Biochemist: What are we starting from, and how does it sit?

Structural biologist: The target is a peptidase S24/S26A/S26B/S26C domain-containing protein from Deinococcus, possibly just one domain of it. The binder is a 114-residue nanobody.

Biochemist: The target sequence is: MRINPIVEKLKSGQEVTFKPRGNSMVPLIYSGQEVTLEPLTDQHVLKEKMIVYVQVAGNVYLHLISAIEGTRYQISNNRGRANGWVGRDRIYGVLKT

The starting nanobody is: QVQLQESGGGLVQAGGSLRLSCAASGSVLSSDYMGWYRQAPGKQREFVAISNDRFDLEAGSVKGRFTISRDNAKNTVYLQMNSLEPEDTAVYYCNVDTETNDYWGQGTQVTVSA

Predicted structure:
Amino acid sequence: MRINPIVEKLKSGQEVTFKPRGNSMVPLIYSGQEVTLEPLTDQHVLKEKMIVYVQVAGNVYLHLISAIEGTRYQISNNRGRANGWVGRDRIYGVLKT
Amino acid sequence: QVQLQESGGGLVQAGGSLRLSCAASGSVLSSDYMGWYRQAPGKQREFVAISNDRFDLEAGSVKGRFTISRDNAKNTVYLQMNSLEPEDTAVYYCNVDTETNDYWGQGTQVTVSA
Repeated sequence: MRINPIVEKLKSGQEVTFKPRGNSMVPLIYSGQEVTLEPLTDQHVLKEKMIVYVQVAGNVYLHLISAIEGTRYQISNNRGRANGWVGRDRIYGVLKT
Repeated sequence: QVQLQESGGGLVQAGGSLRLSCAASGSVLSSDYMGWYRQAPGKQREFVAISNDRFDLEAGSVKGRFTISRDNAKNTVYLQMNSLEPEDTAVYYCNVDTETNDYWGQGTQVTVSA
């Protein structure tokens, strides 16, 4: 059974540095660019335009929070395509700037 | 059924470089994980690097010195090891982790002399 090692590290409370692949977040993140995620903690205040490591309908993305309604967060890429709405429990980490 | 063939290990002086290769025979998807682990004498096997179609990840202990890459057309994963140190001496194992199974190579010895 495959386990996403990035999600595993974030759930254990560890920062992780890795190289995501794909062009859906250009020019915010380029394919192969080294990025660092910090694990989501209760101290984080999630805001629109934050880039998060998040599970939406069984897939894990490094994408934007595009809208917030109460405790629900809309996740979208940087090409105007929404992935869906999730609760905080599906957000594993935040892009460290 | 996946079979793994590692190559590229050997003896190298500190500061040197090696490139490990691991070719997989059988059905491996681009979404499956291919990676490298290592085991030094008297130590537990440790993660080195992993790759699939979504990302590459190198362990913190080798970051900046080791780079994983993958050629999906050849079902082959590589580990470029630069700036080698005696502490990198270990047997390096190729791993393929599919949805259903976990496959390991027989290992290749890397020895870094002072």

Structural biologist: Numbering runs sequentially along each chain, with no antibody scheme. Every structure here is computed, and every effect on binding is a judgment from a prediction model's view of the interface, not a measurement.

CDR2 supplies most of the contacts. Its Asn52, Arg54 and Asp56 use their backbones to hydrogen-bond with target Arg21 or Lys19, while Asp56 and Glu58 form salt bridges to Arg21 and Lys19, respectively. Binder Phe55 and Leu57 cover a hydrophobic patch around target Pro5 and Phe18. Tyr33 in CDR1 and Asp97 in CDR3 lie against target Arg2, and framework Lys63 reaches target Thr17 and Glu34.

Biochemist: What does R54A do to the nanobody?

Structural biologist: Predicted binding is improved, making this mutant the incumbent, the design to beat. This CDR2 position hydrogen-bonds to target Arg21 backbone to backbone, which alanine does too. Shedding a long, positive side chain beside a target arginine may relieve crowding or repulsion.

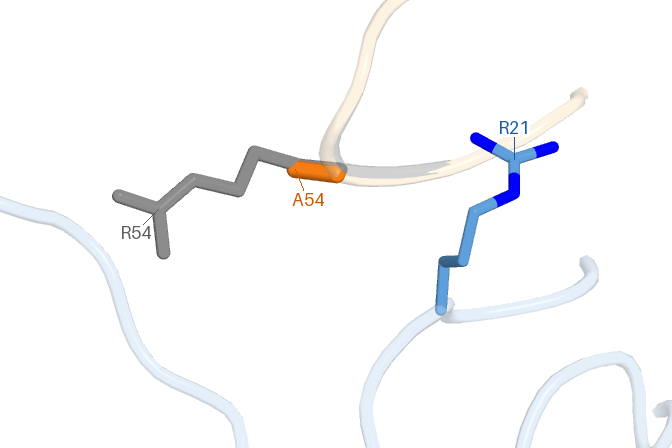
R54A beside target Arg21, with the old side chain gray, the new one orange and target residues blue. Throughout, dashed lines are the polar contacts of just the one model drawn; the text counts only contacts that most of the models share.

Biochemist: And S31R, in CDR1?

Structural biologist: It is a better predicted binder and becomes the incumbent. Ser31's backbone hydrogen-bonds to target Arg2, whereas Arg31 makes no lasting contact. Arg2 changes partners, giving up salt bridges with binder Asp32 and Glu99 for a hydrogen bond from Tyr37 and contact with Ile50. The benefit may come indirectly from that rearrangement.

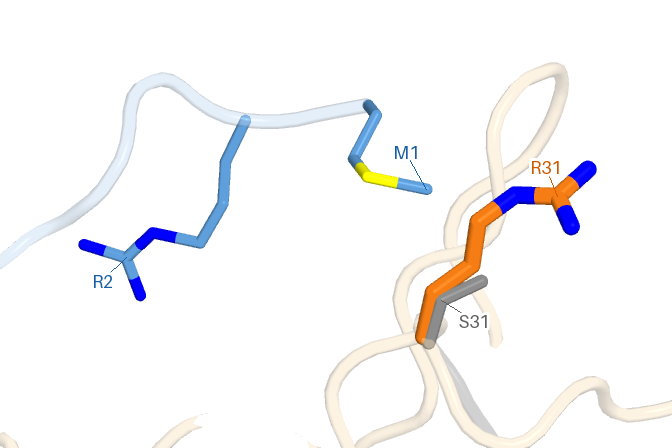
S31R with target Met1 and Arg2.

Biochemist: How about D97F, in CDR3?

Structural biologist: Predicted binding is reduced. Asp97 rests against target Arg2 and hydrogen-bonds to its backbone, while phenylalanine only grazes Met1 and Arg2. The ring cannot make that bond, and it probably suits this positive neighborhood less well than a small acid.

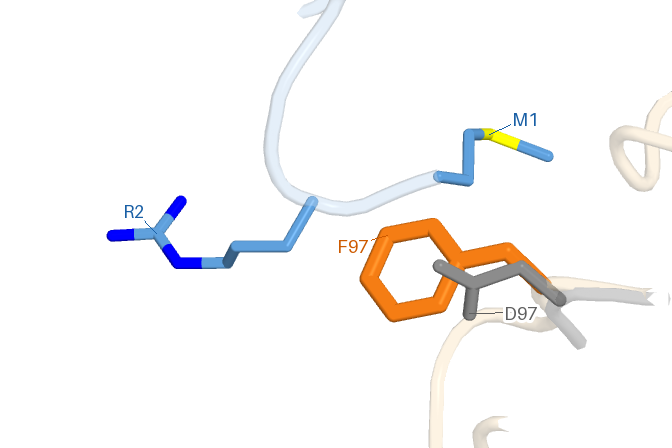
D97F with target Met1 and Arg2.

Biochemist: What happens with Y33D?

Structural biologist: It is predicted to impair binding severely. In the incumbent, this CDR1 tyrosine lies against target Met1, Arg2 and Pro5; with aspartate, the model cannot place the nanobody reliably. An acid near Arg2 sounds attractive, but it presumably cannot replace the broad surface of the ring.

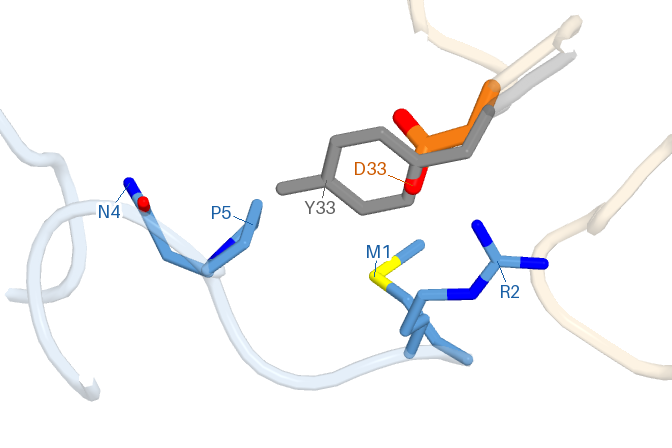
Y33D with target Met1, Arg2, Asn4 and Pro5.

Biochemist: And N52Y, back in CDR2?

Structural biologist: That is a far poorer predicted binder. Asn52 hydrogen-bonds to target Arg21 through its backbone, and the mutant has no dependable docking arrangement. Tyrosine has the same backbone atoms, so I suspect its side chain disturbs the loop that presents them.

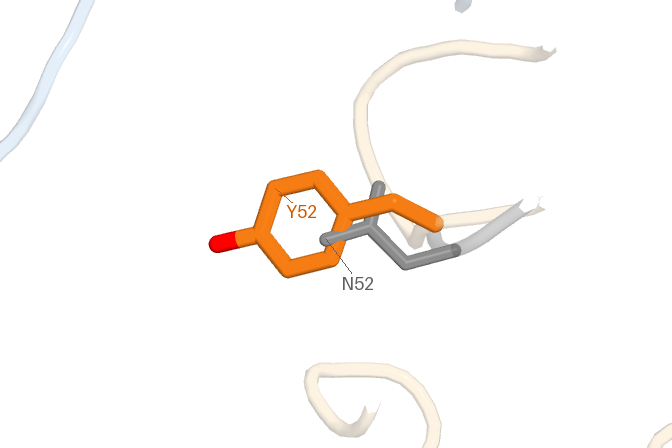
N52Y, with no target residue close enough to be drawn.

Biochemist: What does R31G do?

Structural biologist: Predicted binding is reduced, so Arg31 stays. Neither residue holds a consistent contact with the target, but the mutant loses a backbone hydrogen bond between binder Glu99 and target Met1. Glycine may loosen CDR1 and unsettle neighboring CDR3, though the contacts do not establish that.

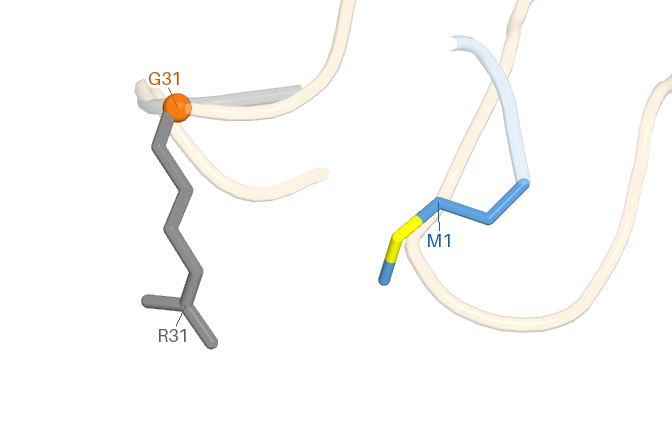
R31G with target Met1.

Biochemist: Where does S51D leave us?

Structural biologist: With a much poorer predicted binder. Ser51, in CDR2, only brushes target Arg21, yet with aspartate the model finds no trustworthy complex. So light a contact does not explain the loss. Perhaps the loop has no room here for a larger, charged group.

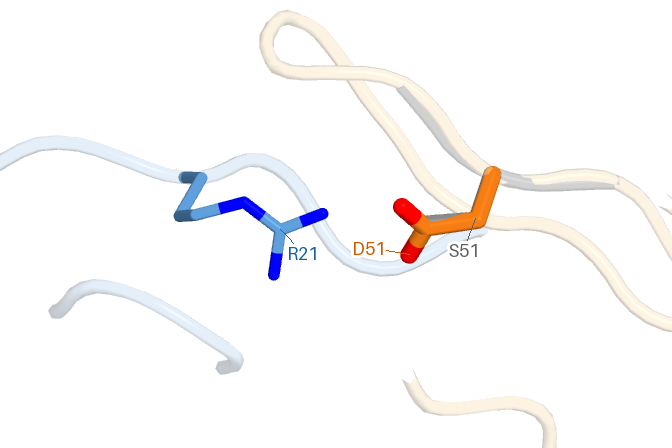
S51D laid onto the earlier design's pose, with target Arg21.

Biochemist: What about F55M?

Structural biologist: Predicted binding is sharply reduced. Phe55 in CDR2 nestles against target Pro5, Ile6 and Phe18, and the methionine mutant's placement is uncertain. Both side chains are hydrophobic, which suggests that this patch wants the flat, rigid shape of a ring as well.

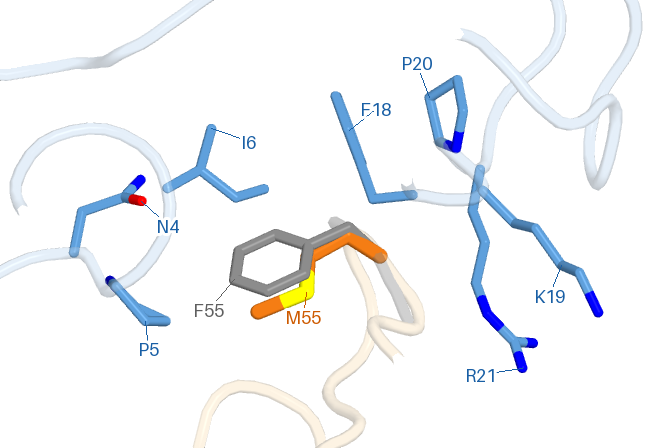
F55M with nearby target residues, including Pro5, Ile6 and Phe18.

Biochemist: How does A54E compare with the incumbent?

Structural biologist: Predicted binding is essentially unchanged, and Ala54 is retained. Glutamate keeps the backbone hydrogen bond to target Arg21 but forms no salt bridge with it. Opposite charges need suitable geometry as well as proximity.

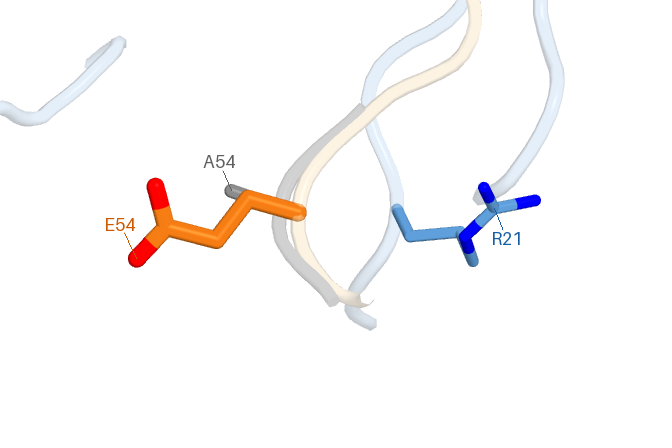
A54E with target Arg21.

Biochemist: And D56V?

Structural biologist: It is predicted to impair binding heavily. Asp56 in CDR2 pairs its backbone with that of target Lys19 and forms a salt bridge with Arg21. With valine, no convincing complex emerges. Losing the charge is a likely cause, since valine offers nothing polar to this basic stretch.

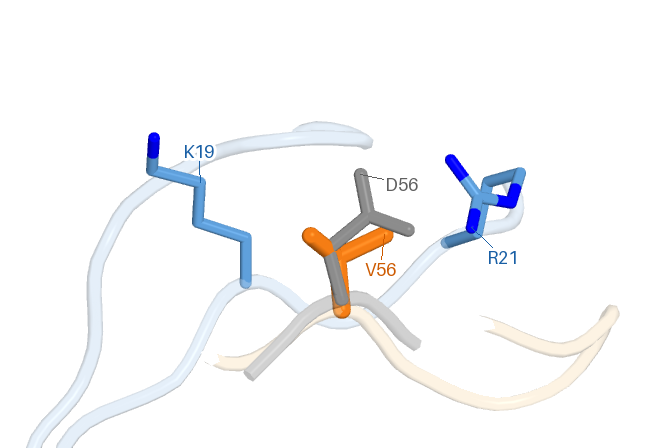
D56V laid onto the earlier design's pose, with target Lys19 and Arg21.

Biochemist: What about D56Y, at the same position?

Structural biologist: Predicted binding is again greatly reduced. Tyrosine keeps the backbone bond to target Lys19 and leans against Lys19 and Arg21, but the salt bridge is gone. So are hydrogen bonds from binder Asp53 to target Arg21 and from binder Glu99 to target Met1. Together with valine, this suggests that nonpolar contact cannot stand in for the acid.

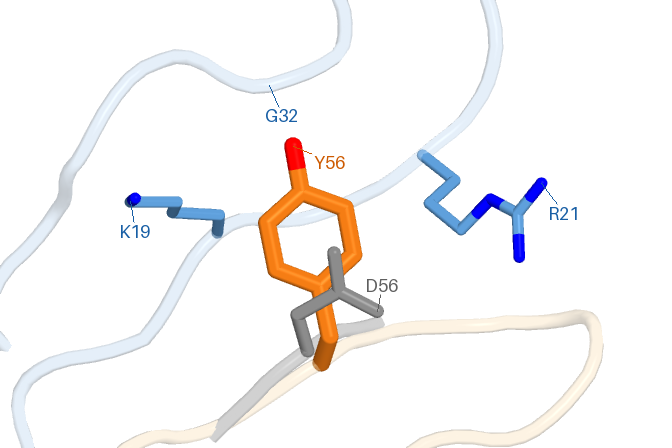
D56Y with target Lys19, Arg21 and Gly32.

Biochemist: What does D102N do, in CDR3?

Structural biologist: It is predicted to improve binding, and it joins R54A and S31R in the incumbent. Neither aspartate nor asparagine stays in touch with the target, so the contacts do not explain the gain. Removing the charge might alter how CDR3 settles.

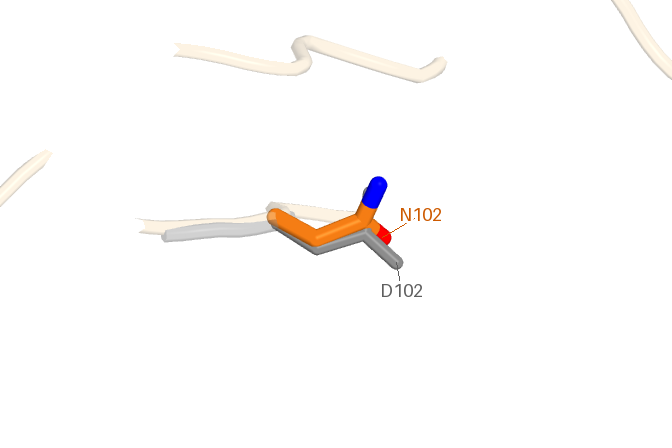
D102N, with no target residue near enough to be drawn.

Biochemist: How does Y33K fare?

Structural biologist: It is a far poorer predicted binder. Tyr33's ring no longer covers target Met1, Arg2 and Pro5, and the model cannot settle on a binding position. Lysine is slender and brings positive charge near Arg2, but aspartate fares badly too, so the missing ring is the likelier common cause.

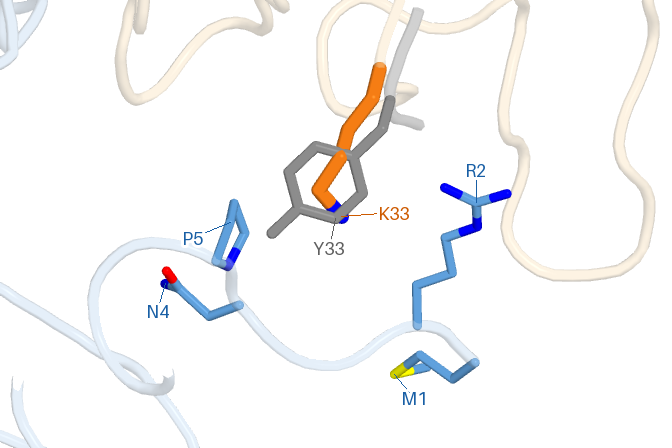
Y33K with target Met1, Arg2, Asn4 and Pro5.

Biochemist: And A54E, now that Asn102 is present?

Structural biologist: This time predicted binding is reduced. The backbone bond to target Arg21 survives, but binder Tyr33 loses target Met1 and binder Leu57 loses target Ile6. Binder Asp32 regains its salt bridge with target Arg2, while binder Arg31 presses against that same arginine, bringing like charges together. A mutation that is neutral in one background can evidently cost something in another.

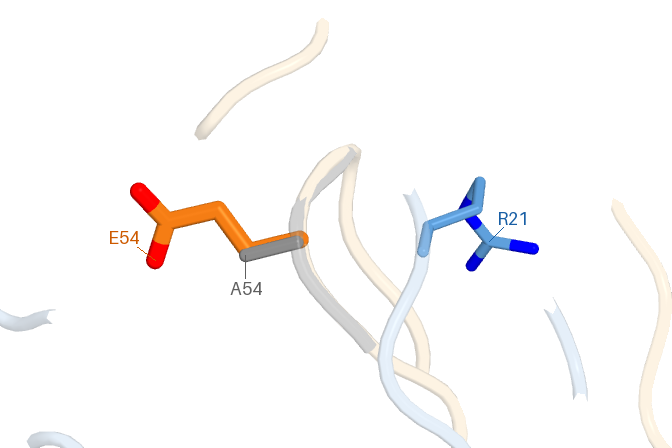
A54E in the Asn102 background, with target Arg21.

Biochemist: What about Y33R?

Structural biologist: Predicted binding is reduced by a wide margin. Arginine hydrogen-bonds to the backbone of target Ile3, but it gives up tyrosine's packing and sits close to the like charge of target Arg2. Binder Leu57 also leaves target Ile6, and binder Thr98 loses its backbone bond with target Met1. The new hydrogen bond seems poor compensation.

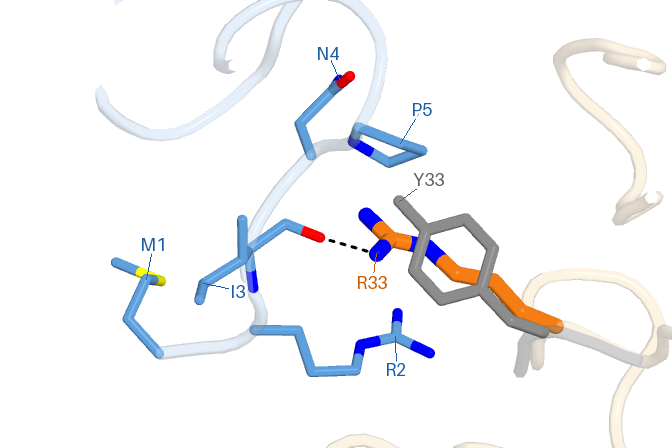
Y33R with target residues Met1 through Pro5.

Biochemist: And A54Y?

Structural biologist: That mutant is a much poorer predicted binder. Once more the backbone bond to target Arg21 holds and the losses lie elsewhere: binder Tyr33 and Thr98 part from target Met1, and binder Leu57 from target Ile6. Bulk here may shift the whole nanobody. Arginine, glutamate and tyrosine all fail to beat alanine, which points to small size more than charge.

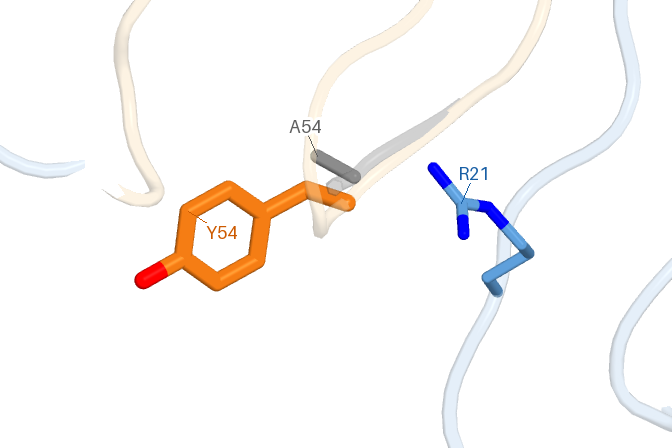
A54Y with target Arg21.

Biochemist: What does Y33I give?

Structural biologist: It is predicted to impair binding severely. Tyrosine's contacts with target Met1, Arg2 and Pro5 give way to a complex too uncertain to interpret. Isoleucine is uncharged and hydrophobic, so the trouble at this position goes beyond charge. I infer that it needs tyrosine's reach and flat face.

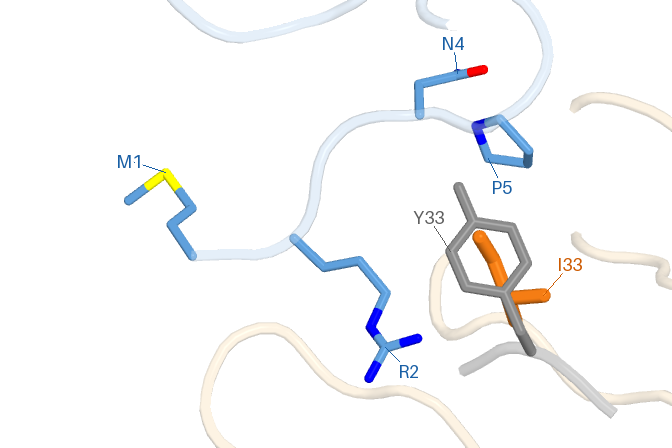
Y33I with target Met1, Arg2, Asn4 and Pro5.

Biochemist: How about N52S?

Structural biologist: Predicted binding is reduced. Serine preserves the backbone's hydrogen bond to target Arg21, but binder Tyr33 and Thr98 let go of target Met1, and binder Leu57 of target Ile6. Binder Arg31 and Asp32 close in on target Arg2, as in the latest A54E mutant. With both a smaller and a larger residue doing worse, asparagine may specifically support the shape of CDR2.

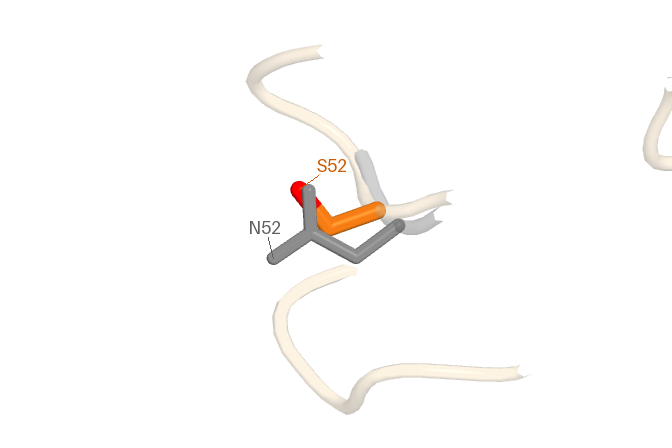
N52S, with no target residue within drawing range.

Biochemist: And D53N, next door?

Structural biologist: It is a poorer predicted binder. Either residue makes only glancing contact with target Arg21, and the mutant even gains a hydrogen bond from binder Asp97 to the backbone of target Arg2. Those contacts do not explain the decline, although the acid may offer longer-range attraction to Arg21.

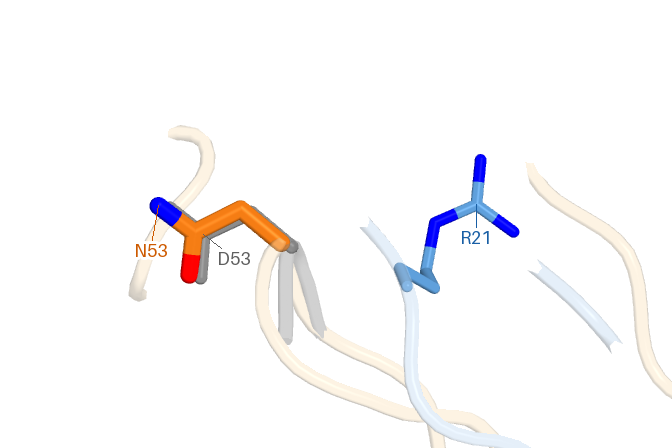
D53N with target Arg21.

Biochemist: Which design comes out best overall?

Structural biologist: The one carrying R54A, S31R and D102N. It is a far better predicted binder than the starting nanobody, and its interface is modelled with confidence, although none of the new side chains makes a steady contact with the target.

Its sequence is: QVQLQESGGGLVQAGGSLRLSCAASGSVLSRDYMGWYRQAPGKQREFVAISNDAFDLEAGSVKGRFTISRDNAKNTVYLQMNSLEPEDTAVYYCNVDTETNNYWGQGTQVTVSA

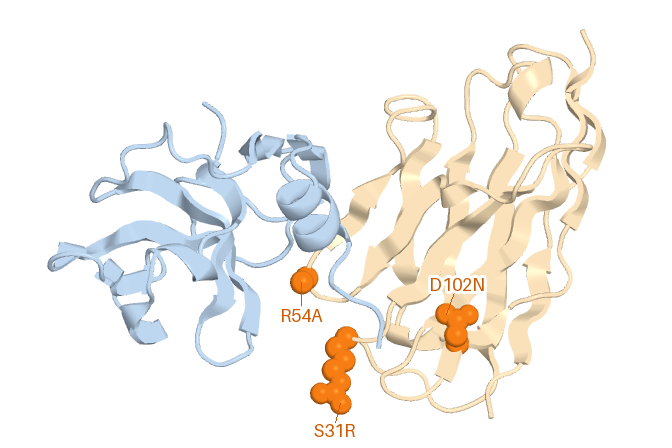
The whole final complex, with the target pale blue, the binder pale orange and the side chains that differ from the start as orange spheres.

Biochemist: So what does this target want from a binder?

Structural biologist: The predictions favor a CDR2 whose backbone bonds to target Lys19 and Arg21, with the acid of Asp56 meeting Arg21. Beside that, they favor aromatic rings: Phe55 against target Pro5, Ile6 and Phe18, and Tyr33 against target Met1, Arg2 and Pro5. Binder Leu57 shares the hydrophobic patch and Glu58 pairs with target Lys19, though neither is tested by mutation.

At the target's N-terminus, the favored arrangement surrounds Arg2 with binder Tyr37, Ile50 and Asp97, while the backbones of binder Thr98 and Glu99 hold Met1. The supporting binder positions do best with a small alanine at 54, with Ser51, Asn52 and Asp53 left alone, and with Arg31 and Asn102, whose benefits appear indirect.

The predictions argue against replacing either ring with a nonaromatic side chain, swapping Asp56 or Asp97 for a hydrophobic residue, adding bulk at binder positions 52 or 54, and introducing an acid merely because a target arginine is nearby.